# Side-chain chemistry of a minibinder against Csm2

The site on Csm2, a bacterial CRISPR system Cms protein, is a helical surface where aromatic and small nonpolar side chains lie among charged ones. A binder has to cover the greasy parts without stranding a charge away from water or a partner.

Target sequence: MRYPYKGKPKNNSDGGQKRKDASEIRNFENYLRRLECFSDTDLRELVKPQGYADRLASFLKNHTKGIKTTQLRKFFNEIKSATQKAKSGNWDEAKANLWRIYPIIAYSVARDLMPKEFGEMMNLVLEKVENCPNEEKLKNSFDRLNDFITALYAYFRKYAGG

Starting 89-residue minibinder: MKYEDMSEKQREAIKQWFKENLPEELEELREYLRKKREEGGVTKEEVLEEIRKQFRKYFPGKFAEYGFELFREFLFENFPDEFKGFEEQ

The predicted pose of the binder on its target:
Amino acid sequence: MRYPYKGKPKNNSDGGQKRKDASEIRNFENYLRRLECFSDTDLRELVKPQGYADRLASFLKNHTKGIKTTQLRKFFNEIKSATQKAKSGNWDEAKANLWRIYPIIAYSVARDLMPKEFGEMMNLVLEKVENCPNEEKLKNSFDRLNDFITALYAYFRKYAGG
Amino acid sequence: MKYEDMSEKQREAIKQWFKENLPEELEELREYLRKKREEGGVTKEEVLEEIRKQFRKYFPGKFAEYGFELFREFLFENFPDEFKGFEEQ
Repeated sequence: MRYPYKGKPKNNSDGGQKRKDASEIRNFENYLRRLECFSDTDLRELVKPQGYADRLASFLKNHTKGIKTTQLRKFFNEIKSATQKAKSGNWDEAKANLWRIYPIIAYSVARDLMPKEFGEMMNLVLEKVENCPNEEKLKNSFDRLNDFITALYAYFRKYAGG
Repeated sequence: MKYEDMSEKQREAIKQWFKENLPEELEELREYLRKKREEGGVTKEEVLEEIRKQFRKYFPGKFAEYGFELFREFLFENFPDEFKGFEEQ
């Protein structure tokens, strides 16, 4: 982080991206807002072809300031690492490790390594994971989070690697 | 999410992230502080406000609202001598 005071303005919201793909971020956010906890998501709807992960991966591929495969992999590896403690029931540590992801999102967006809309969506995902009302739902939410990001990455690689 | 809603483990996890992931930024910050101490004419509060403005540029959005309190604590814990020698308020 340099300390120049000449900010590089983030202008340009002229929106060159496909509107259909942009609405998929909003669709998923609206779906999540109706749920108390991430474990309340329907796994099939998250991971099936034409499901949420598939459609979101298409958005990420088509975004003009898209995310590179290596950046998405690094981001999801941070999440997977943070969820390791959940298997042992160390919930305070698992939640604490998950909180490390919030500054990563903010930093990645500011450096144009991640689309702003995707970052905002992932903030909501993480909030729905950590705000579960009991241990059973919390454990399932960490598992569901891992299922979701695994599917999203797999679809993204399909579109990016093709 | 607000600073006062965080557990001690949550605060420490974010502080550890700052330590591990911002080495170049922290060195630039230390040089900025050294320069401002040598120039004189600024208070500690003025320097912290400028750091806050820069922080918001690099950590935008909801994290900016509570993250700076953590970043300030991190800076005082890890670089206490760098904030000495500024004018008093």

All structures and binding outcomes here are computed predictions, not measurements. Every substitution is in the binder, and each mutant is compared with the template, the best design up to that point.

## E20W

The binder's E20, in helix 1, forms a salt bridge with the target's R100. Predicted binding with E20W worsens, and the mutant has no reliable pose. Tryptophan removes the charge and adds a large ring, which may be hard to accommodate here. The starting design remains the template.

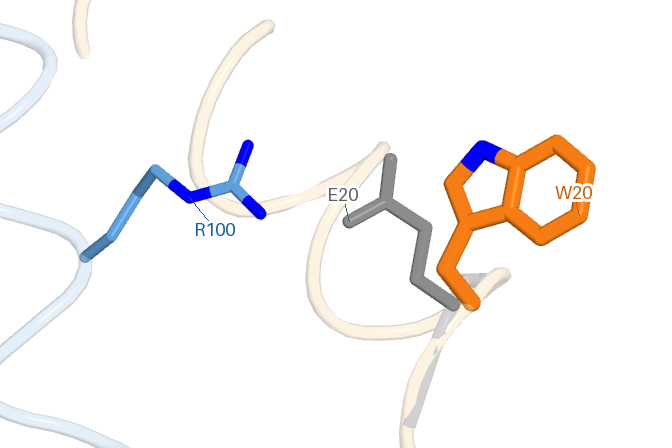
E20W laid onto the earlier pose near R100, with the old side chain gray, the new one orange and target residues blue. The close-ups each come from a single predicted structure, whose polar contacts are dashed; some don't hold up in repeat predictions, and the text doesn't count them.

## Y58K

Y58, in the binder's helix 3, rests against the target's Y107. Should the binder carry Y58K, its affinity is expected to hold steady. Lysine still reaches Y107, suggesting that an aliphatic stem can replace the ring. Elsewhere the binder gains packing on the target's W99, Y102 and N123 but loses its salt bridge to R100. The template is unchanged.

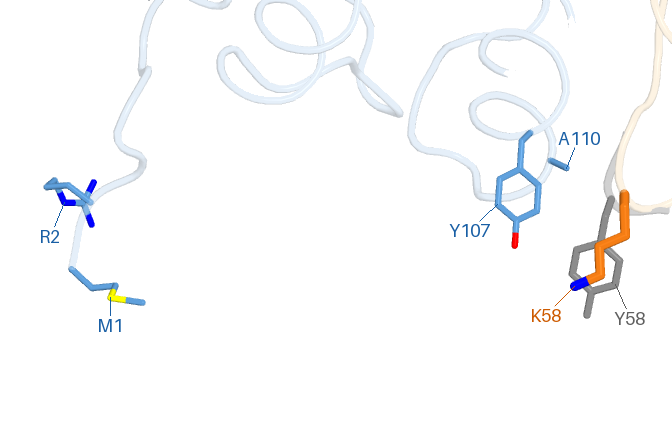
Y58K with the target's M1, R2, Y107 and A110.

## A13V

A13, in helix 1, lies against the target's A96 and R100. Carrying A13V, the binder is predicted to bind better than the template. Valine keeps those neighbors and reaches N97, probably filling space that alanine leaves open. The pose shifts: binder F63 meets target Y102, while binder K9 leaves target D92 and the E20 salt bridge to R100 disappears. That bridge thus seems dispensable. A13V is carried forward.

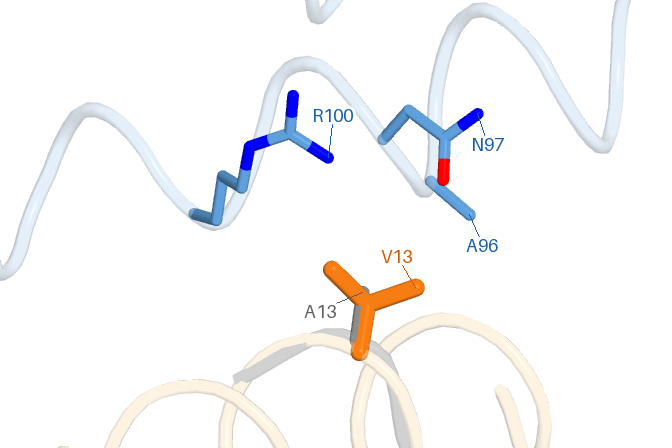
A13V with the target's A96, N97 and R100.

## K62R

K62, in helix 4, pairs with the target's E127. The K62R mutant is modelled to bind about as well as the template. Arginine makes the same salt bridge, so its broader charged head apparently adds nothing. The template keeps lysine.

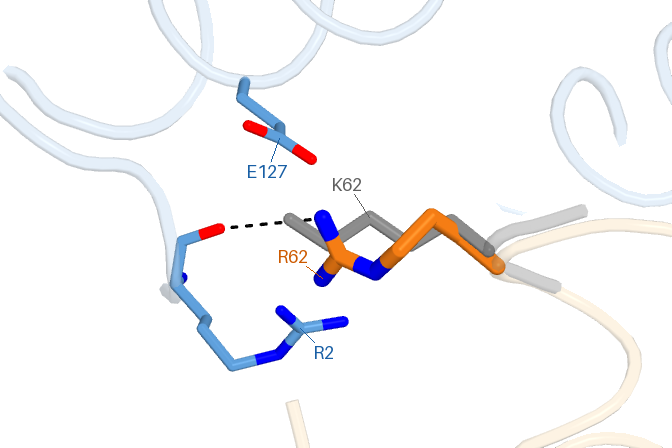
K62R with the target's R2 and E127.

## F59T

F59, in the loop between helices 3 and 4, sits on the target's P103, A106 and Y107. Were the binder to take on F59T, the predicted result would be a large loss of binding. No dependable pose emerges. A small, partly polar threonine probably cannot cover the nonpolar patch that the phenyl ring occupies. F59 stays.

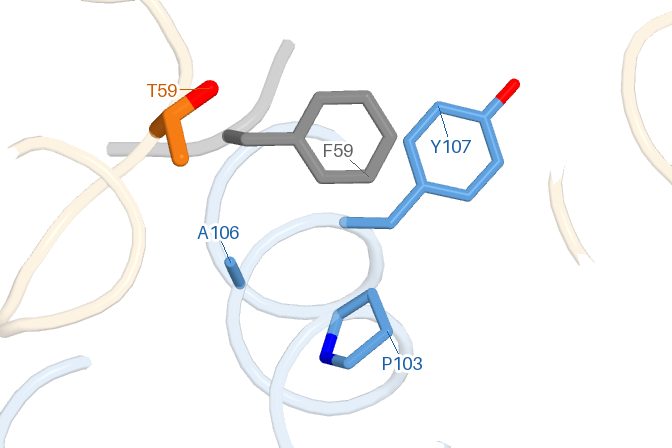
F59T laid onto the earlier pose beside the target's P103, A106 and Y107.

## Q54H+K62S

In this template, helix 3's Q54 has no lasting target contact, while K62 bridges to the target's E127. What Q54H+K62S does to predicted binding is improve it. H54 also stays clear of the target, and S62 gives up the salt bridge and only grazes the target's N123. These contacts do not explain the gain, and neither substitution can take the credit alone. Both enter the template.

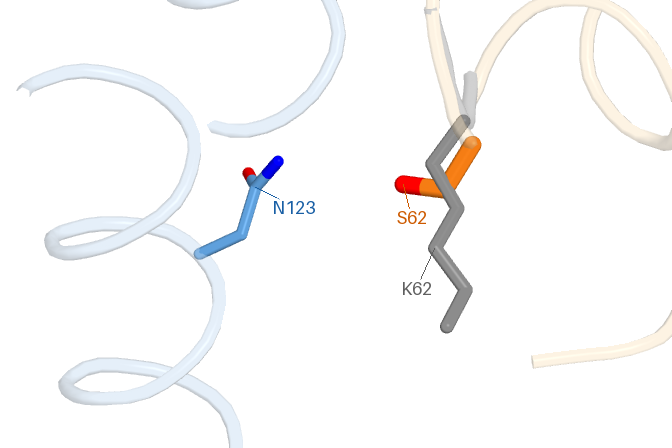
K62S beside the target's N123, with the old binder laid onto the new pose.

## E31I+H54Y

Neither E31, in helix 2, nor H54 touches the target consistently. Computed binding with E31I+H54Y holds. The new side chains find no steady partner either, although binder Q10 gains contact with the target's A96. Extra hydrophobic surface presumably offers little unless it meets the target. The pair is not retained.

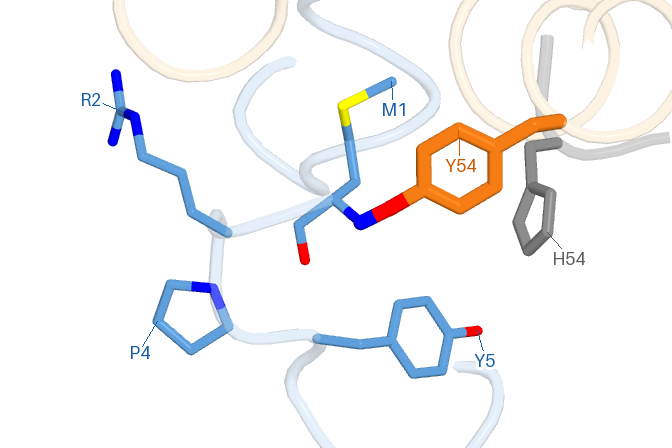
H54Y with the target's M1, R2, P4 and Y5.

## F63L

F63, in helix 4, nestles against the target's Y102, P103 and A106. Should the binder carry F63L, its predicted affinity falls sharply, and its placement becomes uncertain. Leucine is also hydrophobic, so the position likely depends on the size and flat shape of the phenyl ring. The template keeps F63.

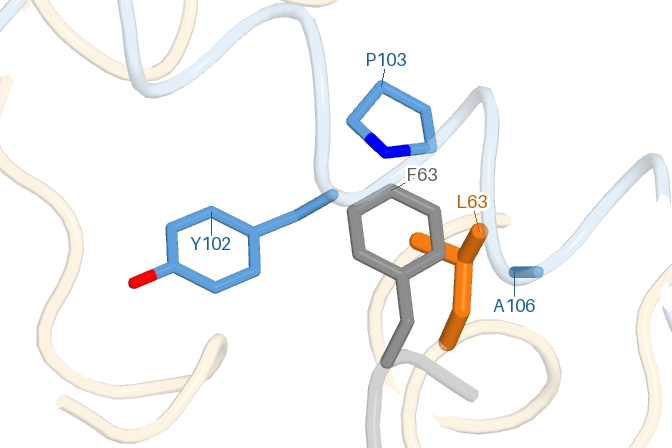
F63L with the target's Y102, P103 and A106.

## I14V+F63V

I14, in helix 1, touches the target's W99, and F63 covers its Y102, P103 and A106. Carrying I14V+F63V, the binder is predicted to bind far worse than the template, with no trustworthy pose. Both side chains shrink. Given the leucine result, losing the F63 ring could be enough, but the effect of I14V is unresolved. Neither is kept.

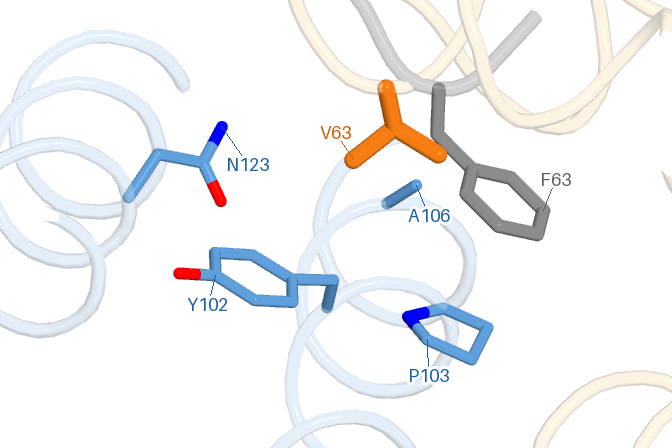
F63V with the target's Y102, P103, A106 and N123.

## H54V+F63Y

H54 has no steady partner on the target, whereas F63 lies on the patch around the target's P103. The H54V+F63Y mutant is expected to bind far worse, and it lacks a convincing pose. Tyrosine preserves the ring, but its hydroxyl may be crowded or buried without a partner. Valine's weaker preference for helices could also contribute, so the cause remains open. The template stands.

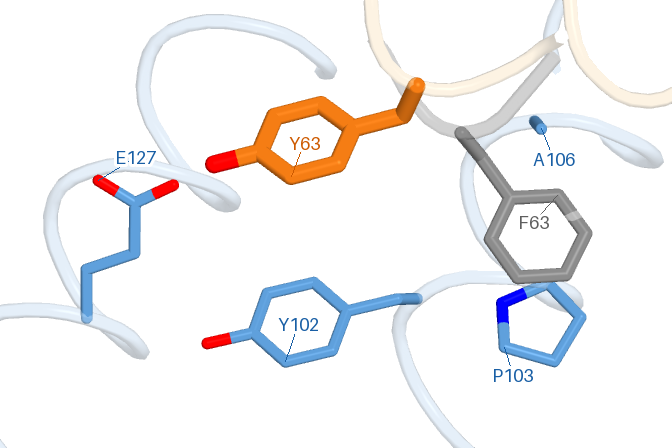
F63Y laid onto the earlier pose near the target's Y102, P103, A106 and E127.

## P60Q

P60, in the loop before helix 4, contacts the target's A106 and A110. Were the binder to take on P60Q, the result would be a large predicted improvement in binding. Q60 keeps the A110 contact and forms a backbone-to-backbone hydrogen bond with A106, while binder Y58 leaves the target's Y107. Replacing proline frees a backbone NH and may let the loop settle differently, though the contacts cannot show how much the new bond contributes. P60Q joins the template.

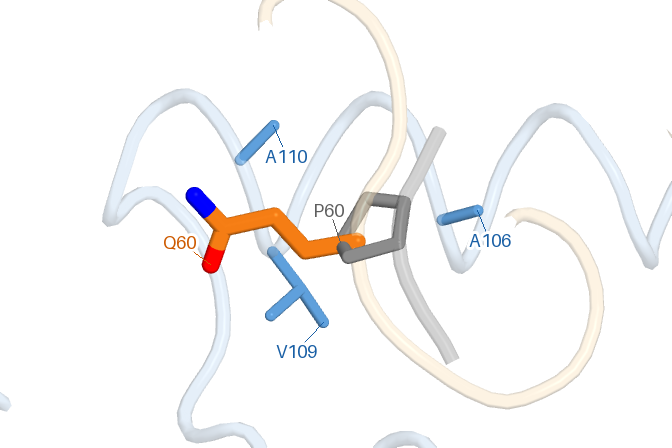
P60Q with the target's A106, V109 and A110.

## Q10K

Q10, in helix 1, leans on the target's W99. In the prediction, Q10K improves binding relative to the template. Lysine retains W99, adds the target's Y102 and forms a salt bridge with its E130. The likely advantage is a long stem that can lie along aromatic rings while delivering a positive charge to a carboxylate. Q10K is carried forward.

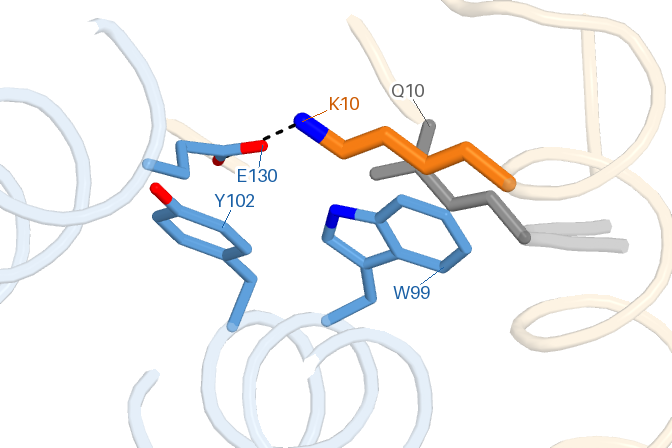
Q10K with the target's W99, Y102 and E130.

## Q60P

Q60 now touches the target's V109 and A110 and shares a backbone hydrogen bond with its A106. Predicted binding with Q60P holds. Proline sits against all of these residues without the hydrogen bond, and binder K10 loses the target's Y102. The bond therefore seems unnecessary in this template. The contacts do not explain why reversing a large gain costs so little, although K10 may have changed the context. Q60 stays.

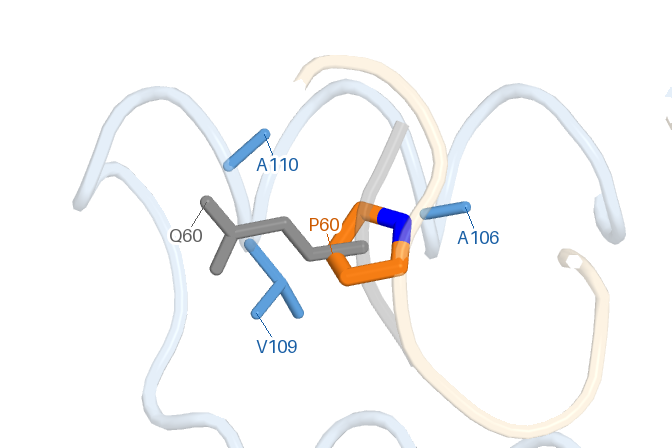
Q60P with the target's A106, V109 and A110.

## F76Y

F76, in helix 4, makes no sustained contact with the target. Should the binder carry F76Y, its computed affinity stays level. Tyrosine is also away from the interface, which is probably why its hydroxyl makes no difference. The template is unchanged.

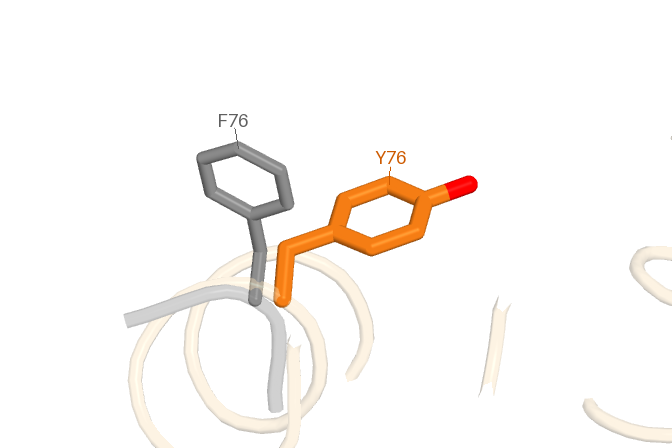
F76Y, with no target residue close enough to be drawn.

## K9E

In the current pose, helix 1's K9 forms a salt bridge with the target's D92 and packs against its W99. Carrying K9E, the binder is predicted to bind like the template. Glutamate keeps the W99 contact but brings a like charge close to D92. Water may screen this pair, leaving the packing more important than the charge. K9 is retained.

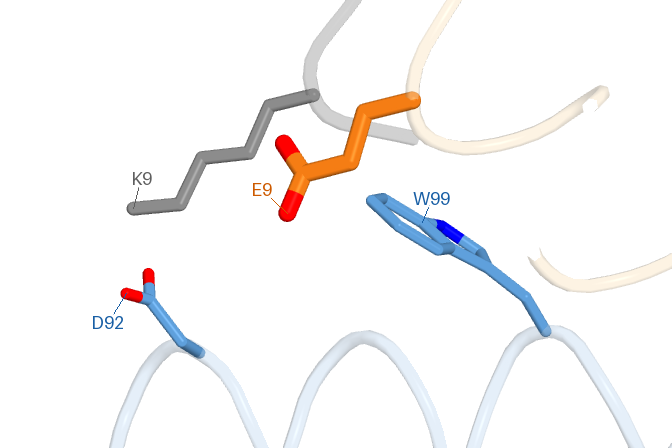
K9E with the target's D92 and W99.

## Y58Q

Y58 is now linked to the target's R111 by a backbone hydrogen bond. The Y58Q mutant is modelled to bind about as well as the template. Glutamine keeps that bond and adds further hydrogen bonding to R111. The pose shifts, however, costing binder E25 its salt bridge with R111 and binder F59 its contact with the target's P103. Gains and losses may cancel, and as with lysine, the ring seems optional. Y58 stays.

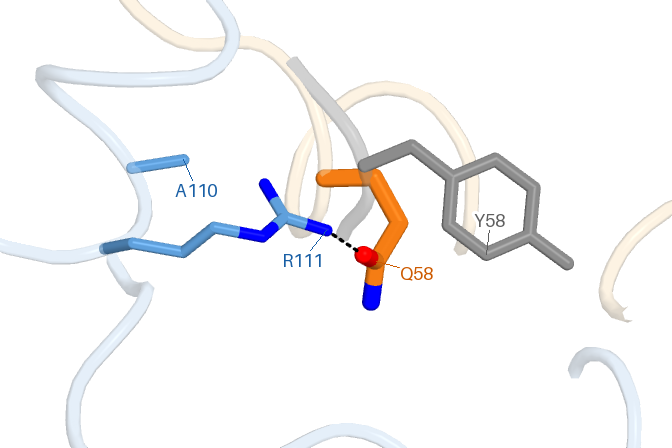
Y58Q beside the target's A110 and R111, with the old binder laid onto the new pose.

## The resulting design

The best design is Q10K+A13V+Q54H+P60Q+K62S. It is predicted to bind far better than the starting design, with a confidently modelled interface.

Final sequence: MKYEDMSEKKREVIKQWFKENLPEELEELREYLRKKREEGGVTKEEVLEEIRKHFRKYFQGSFAEYGFELFREFLFENFPDEFKGFEEQ

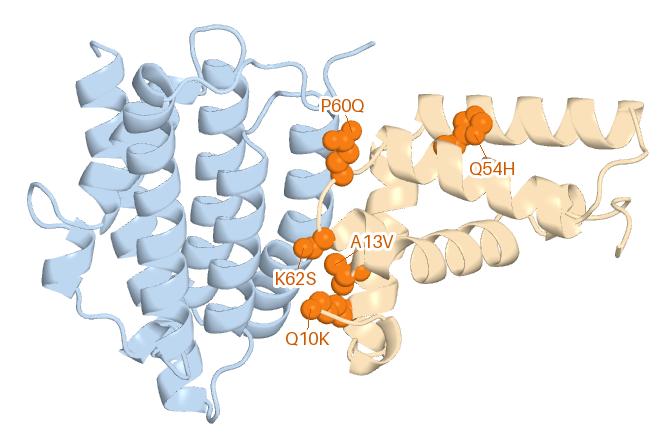
The final complex, with the target pale blue, the binder pale orange and the side chains that differ from the start as orange spheres.

## What Csm2 wants from a binder

The predictions favor a nonpolar core built on binder F59 and F63, which together cover the target's Y102, P103, A106 and Y107. Phenylalanine is the preferred side chain at both positions. Binder W17 adjoins them on the target's R100, P103, I104 and Y107, though no mutant tests it.

Along helix 1, they favor valine over alanine at position 13, against the target's A96, W99 and R100, and lysine at position 10, where it spans the target's W99 and Y102 and reaches E130. Glutamine at position 60 brings a large predicted gain, although proline does as well once K10 is present. Serine at position 62, introduced together with H54, ends up hydrogen bonded to the target's E120.

Salt bridges are an uneven guide, since predicted binding survives the loss of those made by binder E20, K62 and K9. Position 58 tolerates lysine or glutamine, and the remote F76Y makes no evident difference. The substitutions the predictions argue against are tryptophan at position 20, threonine at 59 and leucine at 63. Valine and tyrosine at 63 are also suspect, though each appears only alongside another substitution.